Interviewer: What surface does this minibinder cover on its target, the phage gp6-like head-tail connector protein from Paenibacillus?

The target sequence: MLATVSQLKRMLYIPETDNSQDVDLILALSAATTAIEGHCNRTFGKGDYTERRSGTDSKYLALRHFPIDAITDITGPHGPILDYSALDDGILFRPEGWPRGEYAISATYTGGYVLPSDTQGAEPSTLPKTLEMACLMLAKMIHTGQWGKVSERIDGEYSVTYAKAERDTDLPPPIQALCDRHVWRLG

The starting binder: SPRVVSRLTYRHRDKTLIIDRLAIDDPDYALLRISLLRNLGDGEAEVIFVWGDFRVPREEAVELILALLDIFSDKWGLDYAELAAQYRAWAAAQ

Co-folded model of the target and the binder:
């Protein structure tokens, strides 16, 4: 999950020693993680990934589960492909281009982030803090039943109108903003 | 809702971004709210979002909020350098 039960308890003002809602908090965190990963069309957890990609003669191949930690194997229609370099955000550059064909390229690699954990002695998280915040805020909205609702009144010098309710499948605008730089896109 | 103790208002073109520091009894934390408005003219505005209230450790607040403002500035066409400078000055005065 992209945030921990302890982090969500702090955001909800639930004491650390109060475990009475833990099942519901885990469900909210899991739902928020699924929604964010669905929006980004990828997973964030560090792990071993295998994917098949179609080639288009482009010099650029975008692997889904960035950042890339290590590449184990890249194989094309004629065997191993070794003449590439890794760029930022999971992009592999090949001067000769990537071979054409539906699912012609197989990639095996380690990618993603070390996720936050409540386990004592766990490896420190490498997940961007802004993604943790996106998960925590979305989990709070799910847990409190406020998914898709727009906003409190802004007191002060403005006469305000509130935006229309978004579709129930859309992430709230600030949460979308925090996720958008992490979206996997073909191209 | 907790009382607003201090407010930063930043304006750029047709956007207004508001950061509220809210009353909180725990001195180790800041309680914050970020609001983004689109100005419609004649004193009217549309709320794009209200994000908060959220509780952050006081020592982490500046770096976390700057990261949020960078992302929001990119998405909604704010001047991050100007906004960040105003936020740092406002936060230091707290």
């Amino acid at each position: 999950m992209l945030a921990t039960v302890s982090q969500l308890k702090r955001m909800l003002y639930i004491p650390e020693t109060d475990n009475s809602q833990d099942v519901d908090l885990i469900l909210a965190l899991s739902a928020a993680t699924t929604a964010i990963e669905g929006h980004c069309n990828r997973t964030f957890g560090k792990g071993d990934y295998t994917e098949r990609r179609s080639g288009t003669d482009s010099k650029y191949l975008a692997l889904r589960h960035f950042p890339i930690d290590a590449i184990t194997d890249i194989t094309g229609p004629h065997g191993p492909i070794l003449d590439y370099s890794a760029l930022d955000d999971g992009i592999l550059f090949r001067p000769e281009g990537w071979p054409r064909g539906e699912y012609a390229i197989s990639a095996t690699y380690t990618g993603g982030y070390v996720l936050p954990s409540d386990t004592q002695g766990a490896e420190p998280s490498t997940l961007p803090k802004t993604l943790e915040m996106a998960c925590l805020m979305l989990a709070k909205m799910i847990h409190t039943g406020q998914w898709g609702k727009v906003s409190e009144r802004i007191d002060g010098e403005y006469s305000v109108t509130y935006a229309k309710a978004e579709r129930d499948t859309d992430l709230p605008p600030p949460i979308q903003a925090l996720c958008d730089r992490h979206v996997w896109r073909l191209g | 809702s907790p009382r607003v103790v201090s407010r930063l208002t930043y304006r750029h073109r047709d956007k207004t971004l508001i950061i509220d520091r809210l009353a909180i009894d725990d001195p180790d934390y800041a309680l914050l709210r970020i609001s983004l408005l689109r100005n419609l003219g004649d004193g009217e505005a549309e709320v794009i979002f209200v994000w908060g209230d959220f509780r952050v450790p006081r020592e982490e607040a500046v770096e976390l909020i700057l990261a949020l403002l960078d992302i929001f500035s990119d998405k909604w066409g704010l001047d991050y350098a100007e906004l960040a400078a105003q936020y740092r000055a406002w936060a230091a005065a707290q």

Designer: It covers a largely hydrophobic helical patch around target M133, P174 and L178, and its fourth strand pairs with the target strand from S159 to T161. Every structure and binding effect we discuss is computed, not measured.

Interviewer: Would the binder mutation L64D disrupt binding?

Designer: Yes, binding is predicted to suffer. L64, on the binder's first helix, rests against target M133. With aspartate there is no reliable pose, plausibly because burying a charge beside methionine is costly.

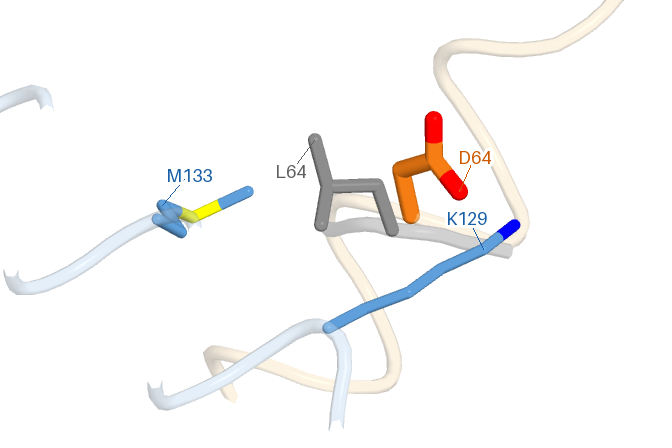
L64D near target K129 and M133, with the old side chain gray, the new one orange and target residues blue. These views use one predicted model apiece and draw its polar contacts as dashes; the discussion ignores those that don't recur across predictions.

Interviewer: Should I expect K75Y to boost binding?

Designer: No, expect a steep decline. On the same helix, K75 touches target A177 and forms a salt bridge with target D180. Tyrosine cannot supply that charge, which may be why the variant has no convincing placement.

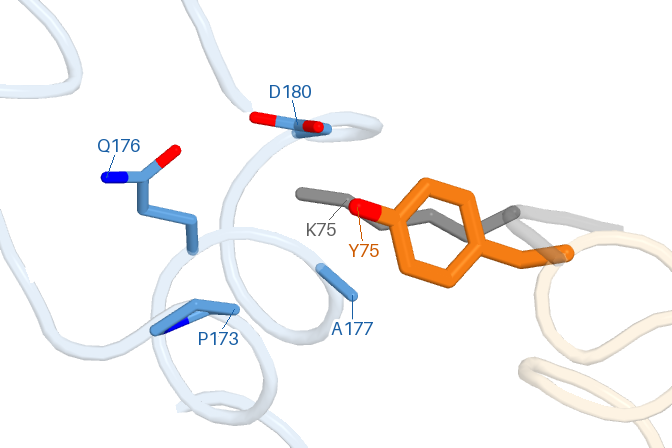
K75Y beside target P173, Q176, A177 and D180.

Interviewer: What is the net effect of T16S with A45S?

Designer: A predicted loss in binding. T16, on the second strand, leans on target Y158, while the backbone of A45 pairs with target S159 and T161. Serine could keep those backbone bonds, but the pose is uncertain, and neither mutation can be blamed alone.

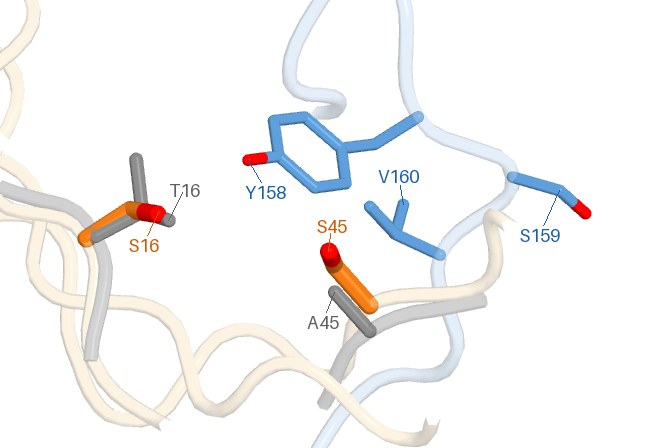
T16S and A45S laid onto the earlier pose, with target Y158, S159 and V160.

Interviewer: Would D53Y disrupt binding?

Designer: Yes, the predicted disruption is severe. D53 sits in a binder loop and has a backbone hydrogen bond with target K140. No trustworthy pose emerges with tyrosine, whose large neutral ring may suit that spot poorly.

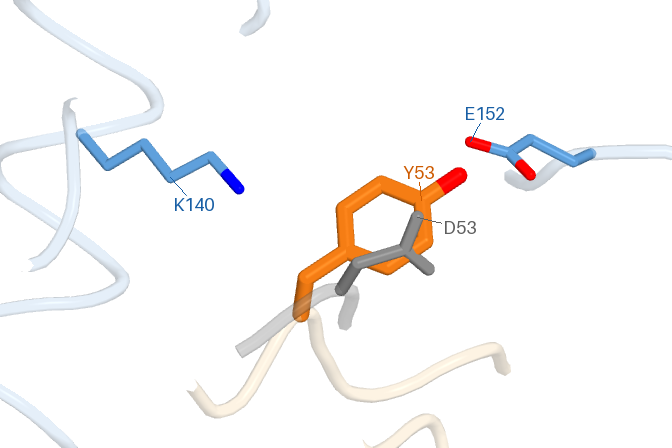
D53Y laid onto the earlier pose, with target K140 and E152.

Interviewer: Should I expect a boost from D53P?

Designer: No, expect a decline, again without a dependable pose. Proline restricts the backbone and could disturb the bond to target K140. Both replacements also remove a negative charge near that lysine, a possible shared cause.

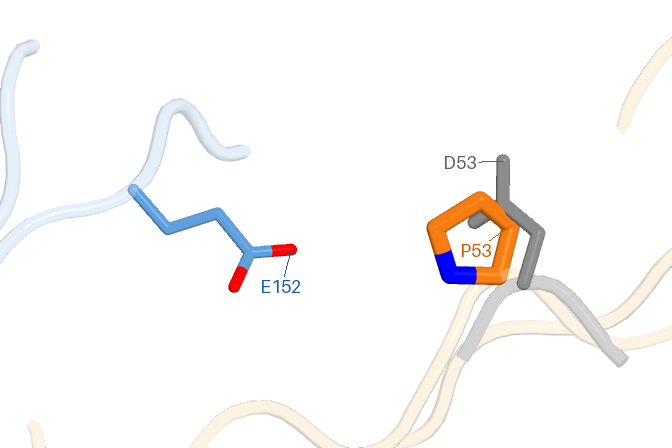
D53P with target E152.

Interviewer: What is the net effect of I24D?

Designer: A large predicted gain, making this variant the current lead. In its binder loop, I24 has no steady target contact, whereas aspartate lies against target Y13 and hydrogen-bonds to it, probably anchoring this edge of the interface. Elsewhere, binder F54 gains contact with target M11, and binder R11 loses its salt bridge to target E157.

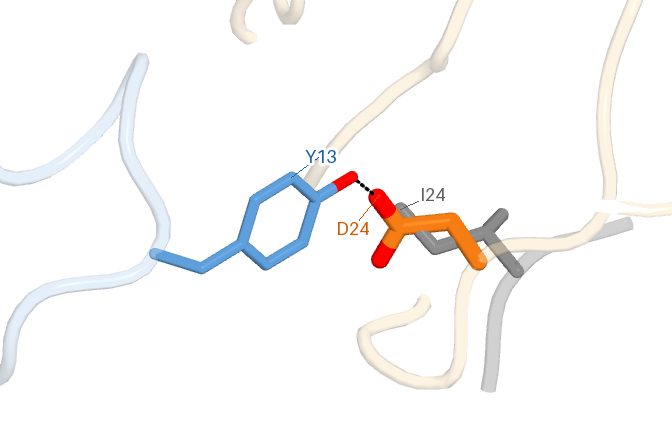
I24D with target Y13.

Interviewer: Would F49N together with L64F disrupt binding?

Designer: Yes, modelled binding falls sharply. In the current lead, F49 on the fourth strand covers target P174, and L64 meets target K129 and M133. The variant cannot be placed with confidence. Asparagine gives up hydrophobic surface and phenylalanine may crowd the helix, but their effects cannot be separated.

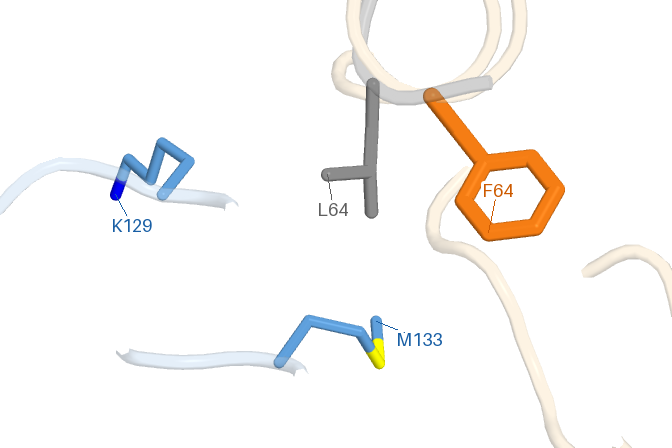
L64F laid onto the earlier pose, with target K129 and M133.

Interviewer: Should I expect S35I with L68M to boost binding?

Designer: Yes, a boost is predicted, and both join the current lead. The partners stay the same: position 35, on the third strand, touches target I154, and position 68, on the helix, touches target L178. A greasier isoleucine or a more flexible methionine may fit better, though neither earns the credit alone.

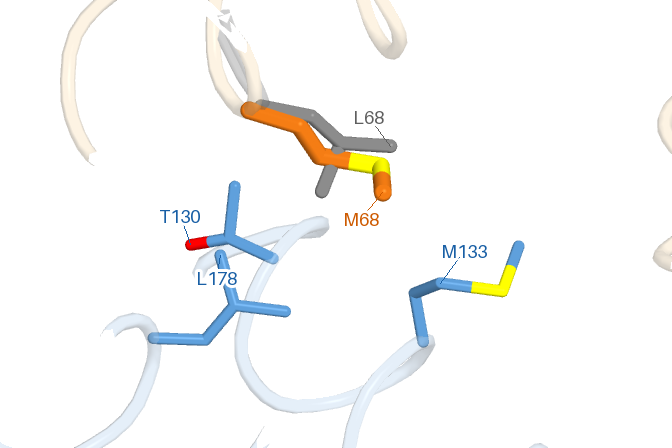
L68M among target T130, M133 and L178.

Interviewer: What is the net effect when the current lead takes D24M?

Designer: A net loss in computed binding. Methionine only grazes target Y13 and drops the hydrogen bond, supporting the idea that this site needs a polar acceptor. Binder D53 gains a salt bridge with target K140, while binder L64 loses touch with target M133.

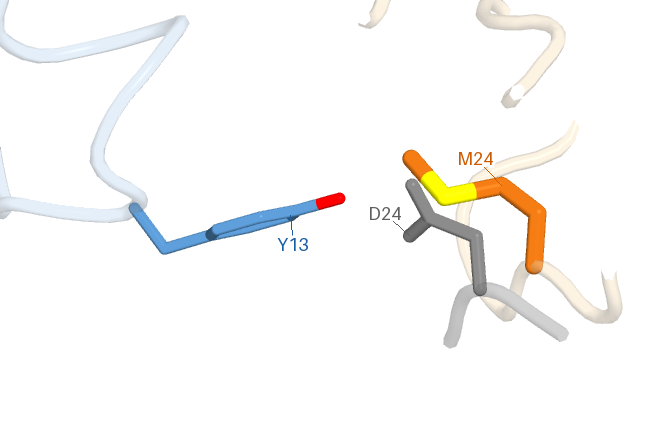
D24M with target Y13.

Interviewer: Would R55L disrupt binding?

Designer: No, predicted binding looks undisturbed. R55, on the fifth strand, hydrogen-bonds to target Y13 and the backbone of target R10, and leucine instead nestles against both. Binder D26 gains a salt bridge with target R10, and binder L64 loses target M133. These trades seem to cancel, and the current lead keeps arginine.

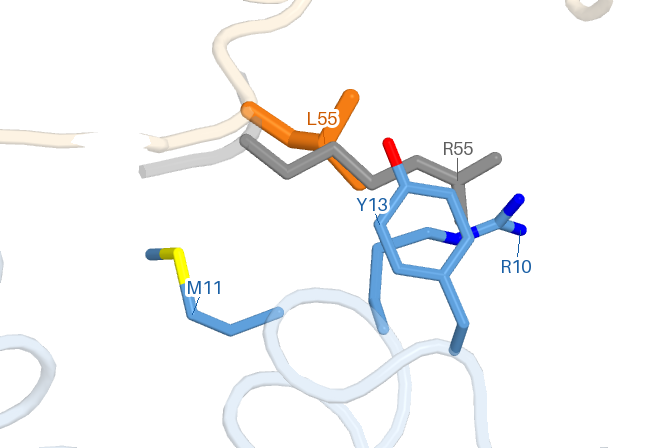
R55L beside target R10, M11 and Y13.

Interviewer: Should I expect W51F to boost binding?

Designer: Yes, the predictions point to a boost, and it is carried forward. W51, on the fourth strand, sits among target M133, M137, P174, I175 and L178. Phenylalanine keeps them all and adds target W147, although binder I35 loses target I154. The smaller ring may settle more comfortably into this hydrophobic pocket.

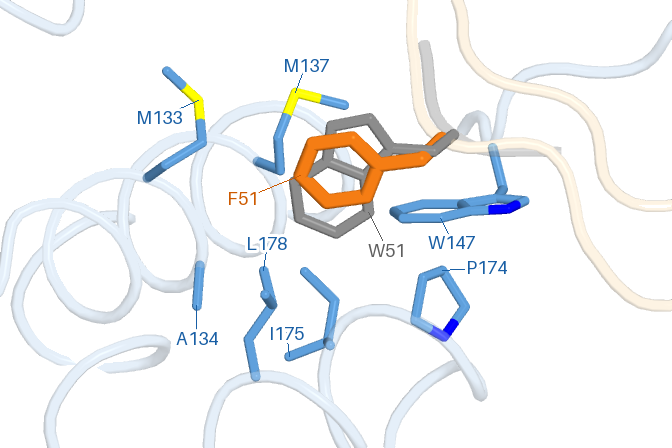
W51F among target M133, M137, W147, P174, I175 and L178.

Interviewer: What is the net effect of I18V plus R55I?

Designer: No net effect is predicted, so neither is kept. On the second strand, valine loses the contact I18 makes with target I154. Isoleucine at 55 gives up arginine's hydrogen bonds but lies against target R10 and M11. Among other shifts, binder Y29 gains a hydrogen bond to target R10, and binder I35 takes over from L37 against target I154, perhaps compensating.

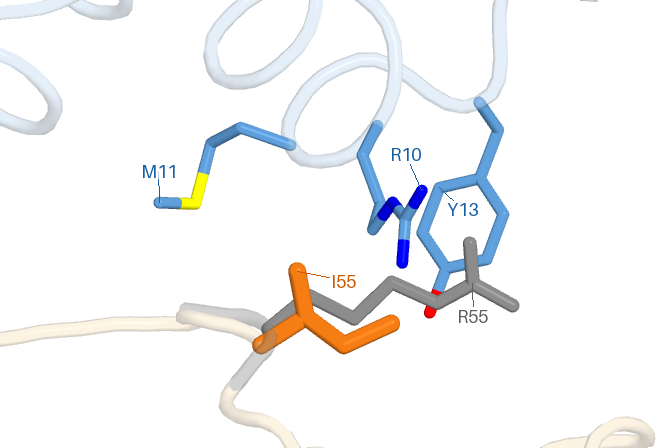
R55I beside target R10, M11 and Y13.

Interviewer: Would D24E disrupt binding?

Designer: No, modelled binding holds steady. Glutamate keeps both the contact and the hydrogen bond with target Y13, suggesting that the carboxylate matters more than side-chain length. The current lead retains aspartate.

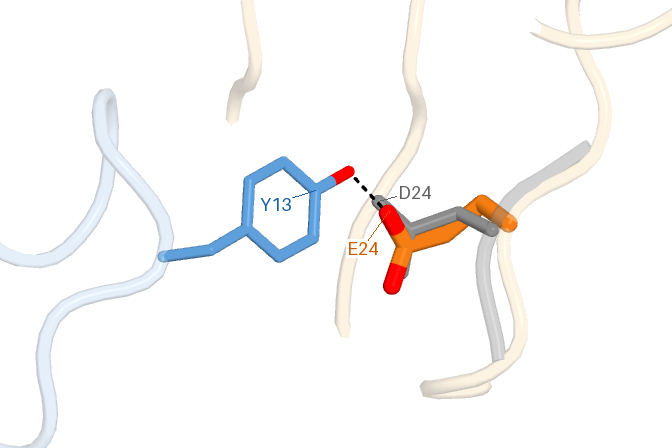
D24E with target Y13.

Interviewer: Should I expect a boost from D70E?

Designer: No, expect no real change, so D70 stays. Either acid reaches from the binder helix to form a salt bridge with target R181. A backbone hydrogen bond between binder V50 and target W147 disappears without evident cost.

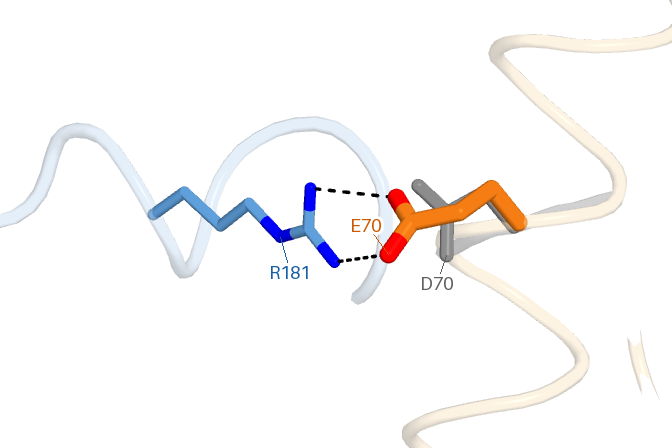
D70E with target R181.

Interviewer: What is the net effect of R7E?

Designer: Essentially none on predicted binding, and R7 stays. On the first strand, arginine pairs with target D155, while glutamate pairs with target R153, so this stretch of the target apparently accepts either charge. Binder V47 and G52 gain backbone bonds to the target, while binder R11 loses its salt bridge and binder L37 loses target I154.

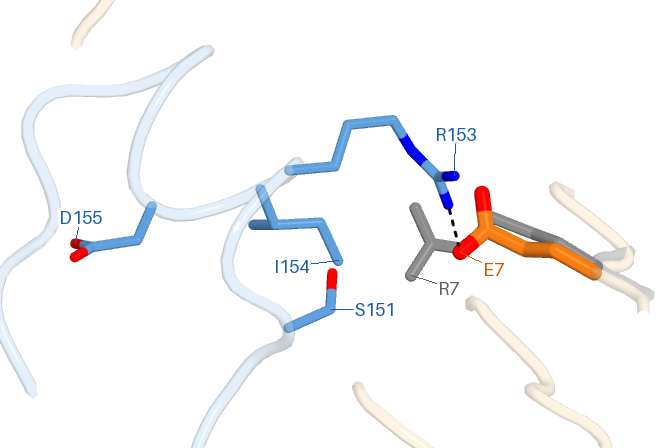
R7E near target S151, R153, I154 and D155.

Interviewer: Which variant ranks best overall?

Designer: The one carrying I24D, S35I, W51F and L68M. It has a confidently modelled interface and is predicted to bind far better than the start.

Its sequence: SPRVVSRLTYRHRDKTLIIDRLADDDPDYALLRIILLRNLGDGEAEVIFVFGDFRVPREEAVELILAMLDIFSDKWGLDYAELAAQYRAWAAAQ

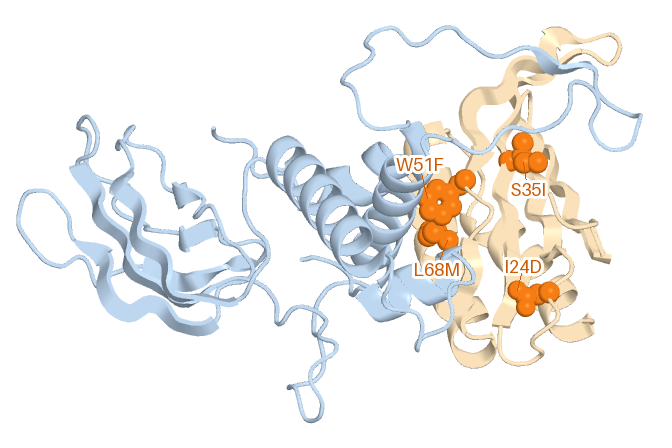
The whole final complex, with the target pale blue, the binder pale orange and side chains that differ from the start as orange spheres.

Interviewer: What does this target want from a binder?

Designer: The predictions favor a hydrophobic center, with binder F49, F51, F54, L64, M68, I71 and F72 covering the target helices, and phenylalanine preferred over tryptophan at 51. Alongside it, binder G43, A45 and V47 pair with the target strand through their backbones. Binder I35 and M68 are favored as a pair.

Around that center, they favor an acid at binder 24 for target Y13, aspartate at 53 near target K140, and lysine at 75 for target D180. Binder positions 7, 55 and 70 tolerate the alternatives tried. They argue against an acid at 64, a hydrophobic residue at 24, tyrosine or proline at 53, tyrosine at 75, and the pairs T16S with A45S and F49N with L64F.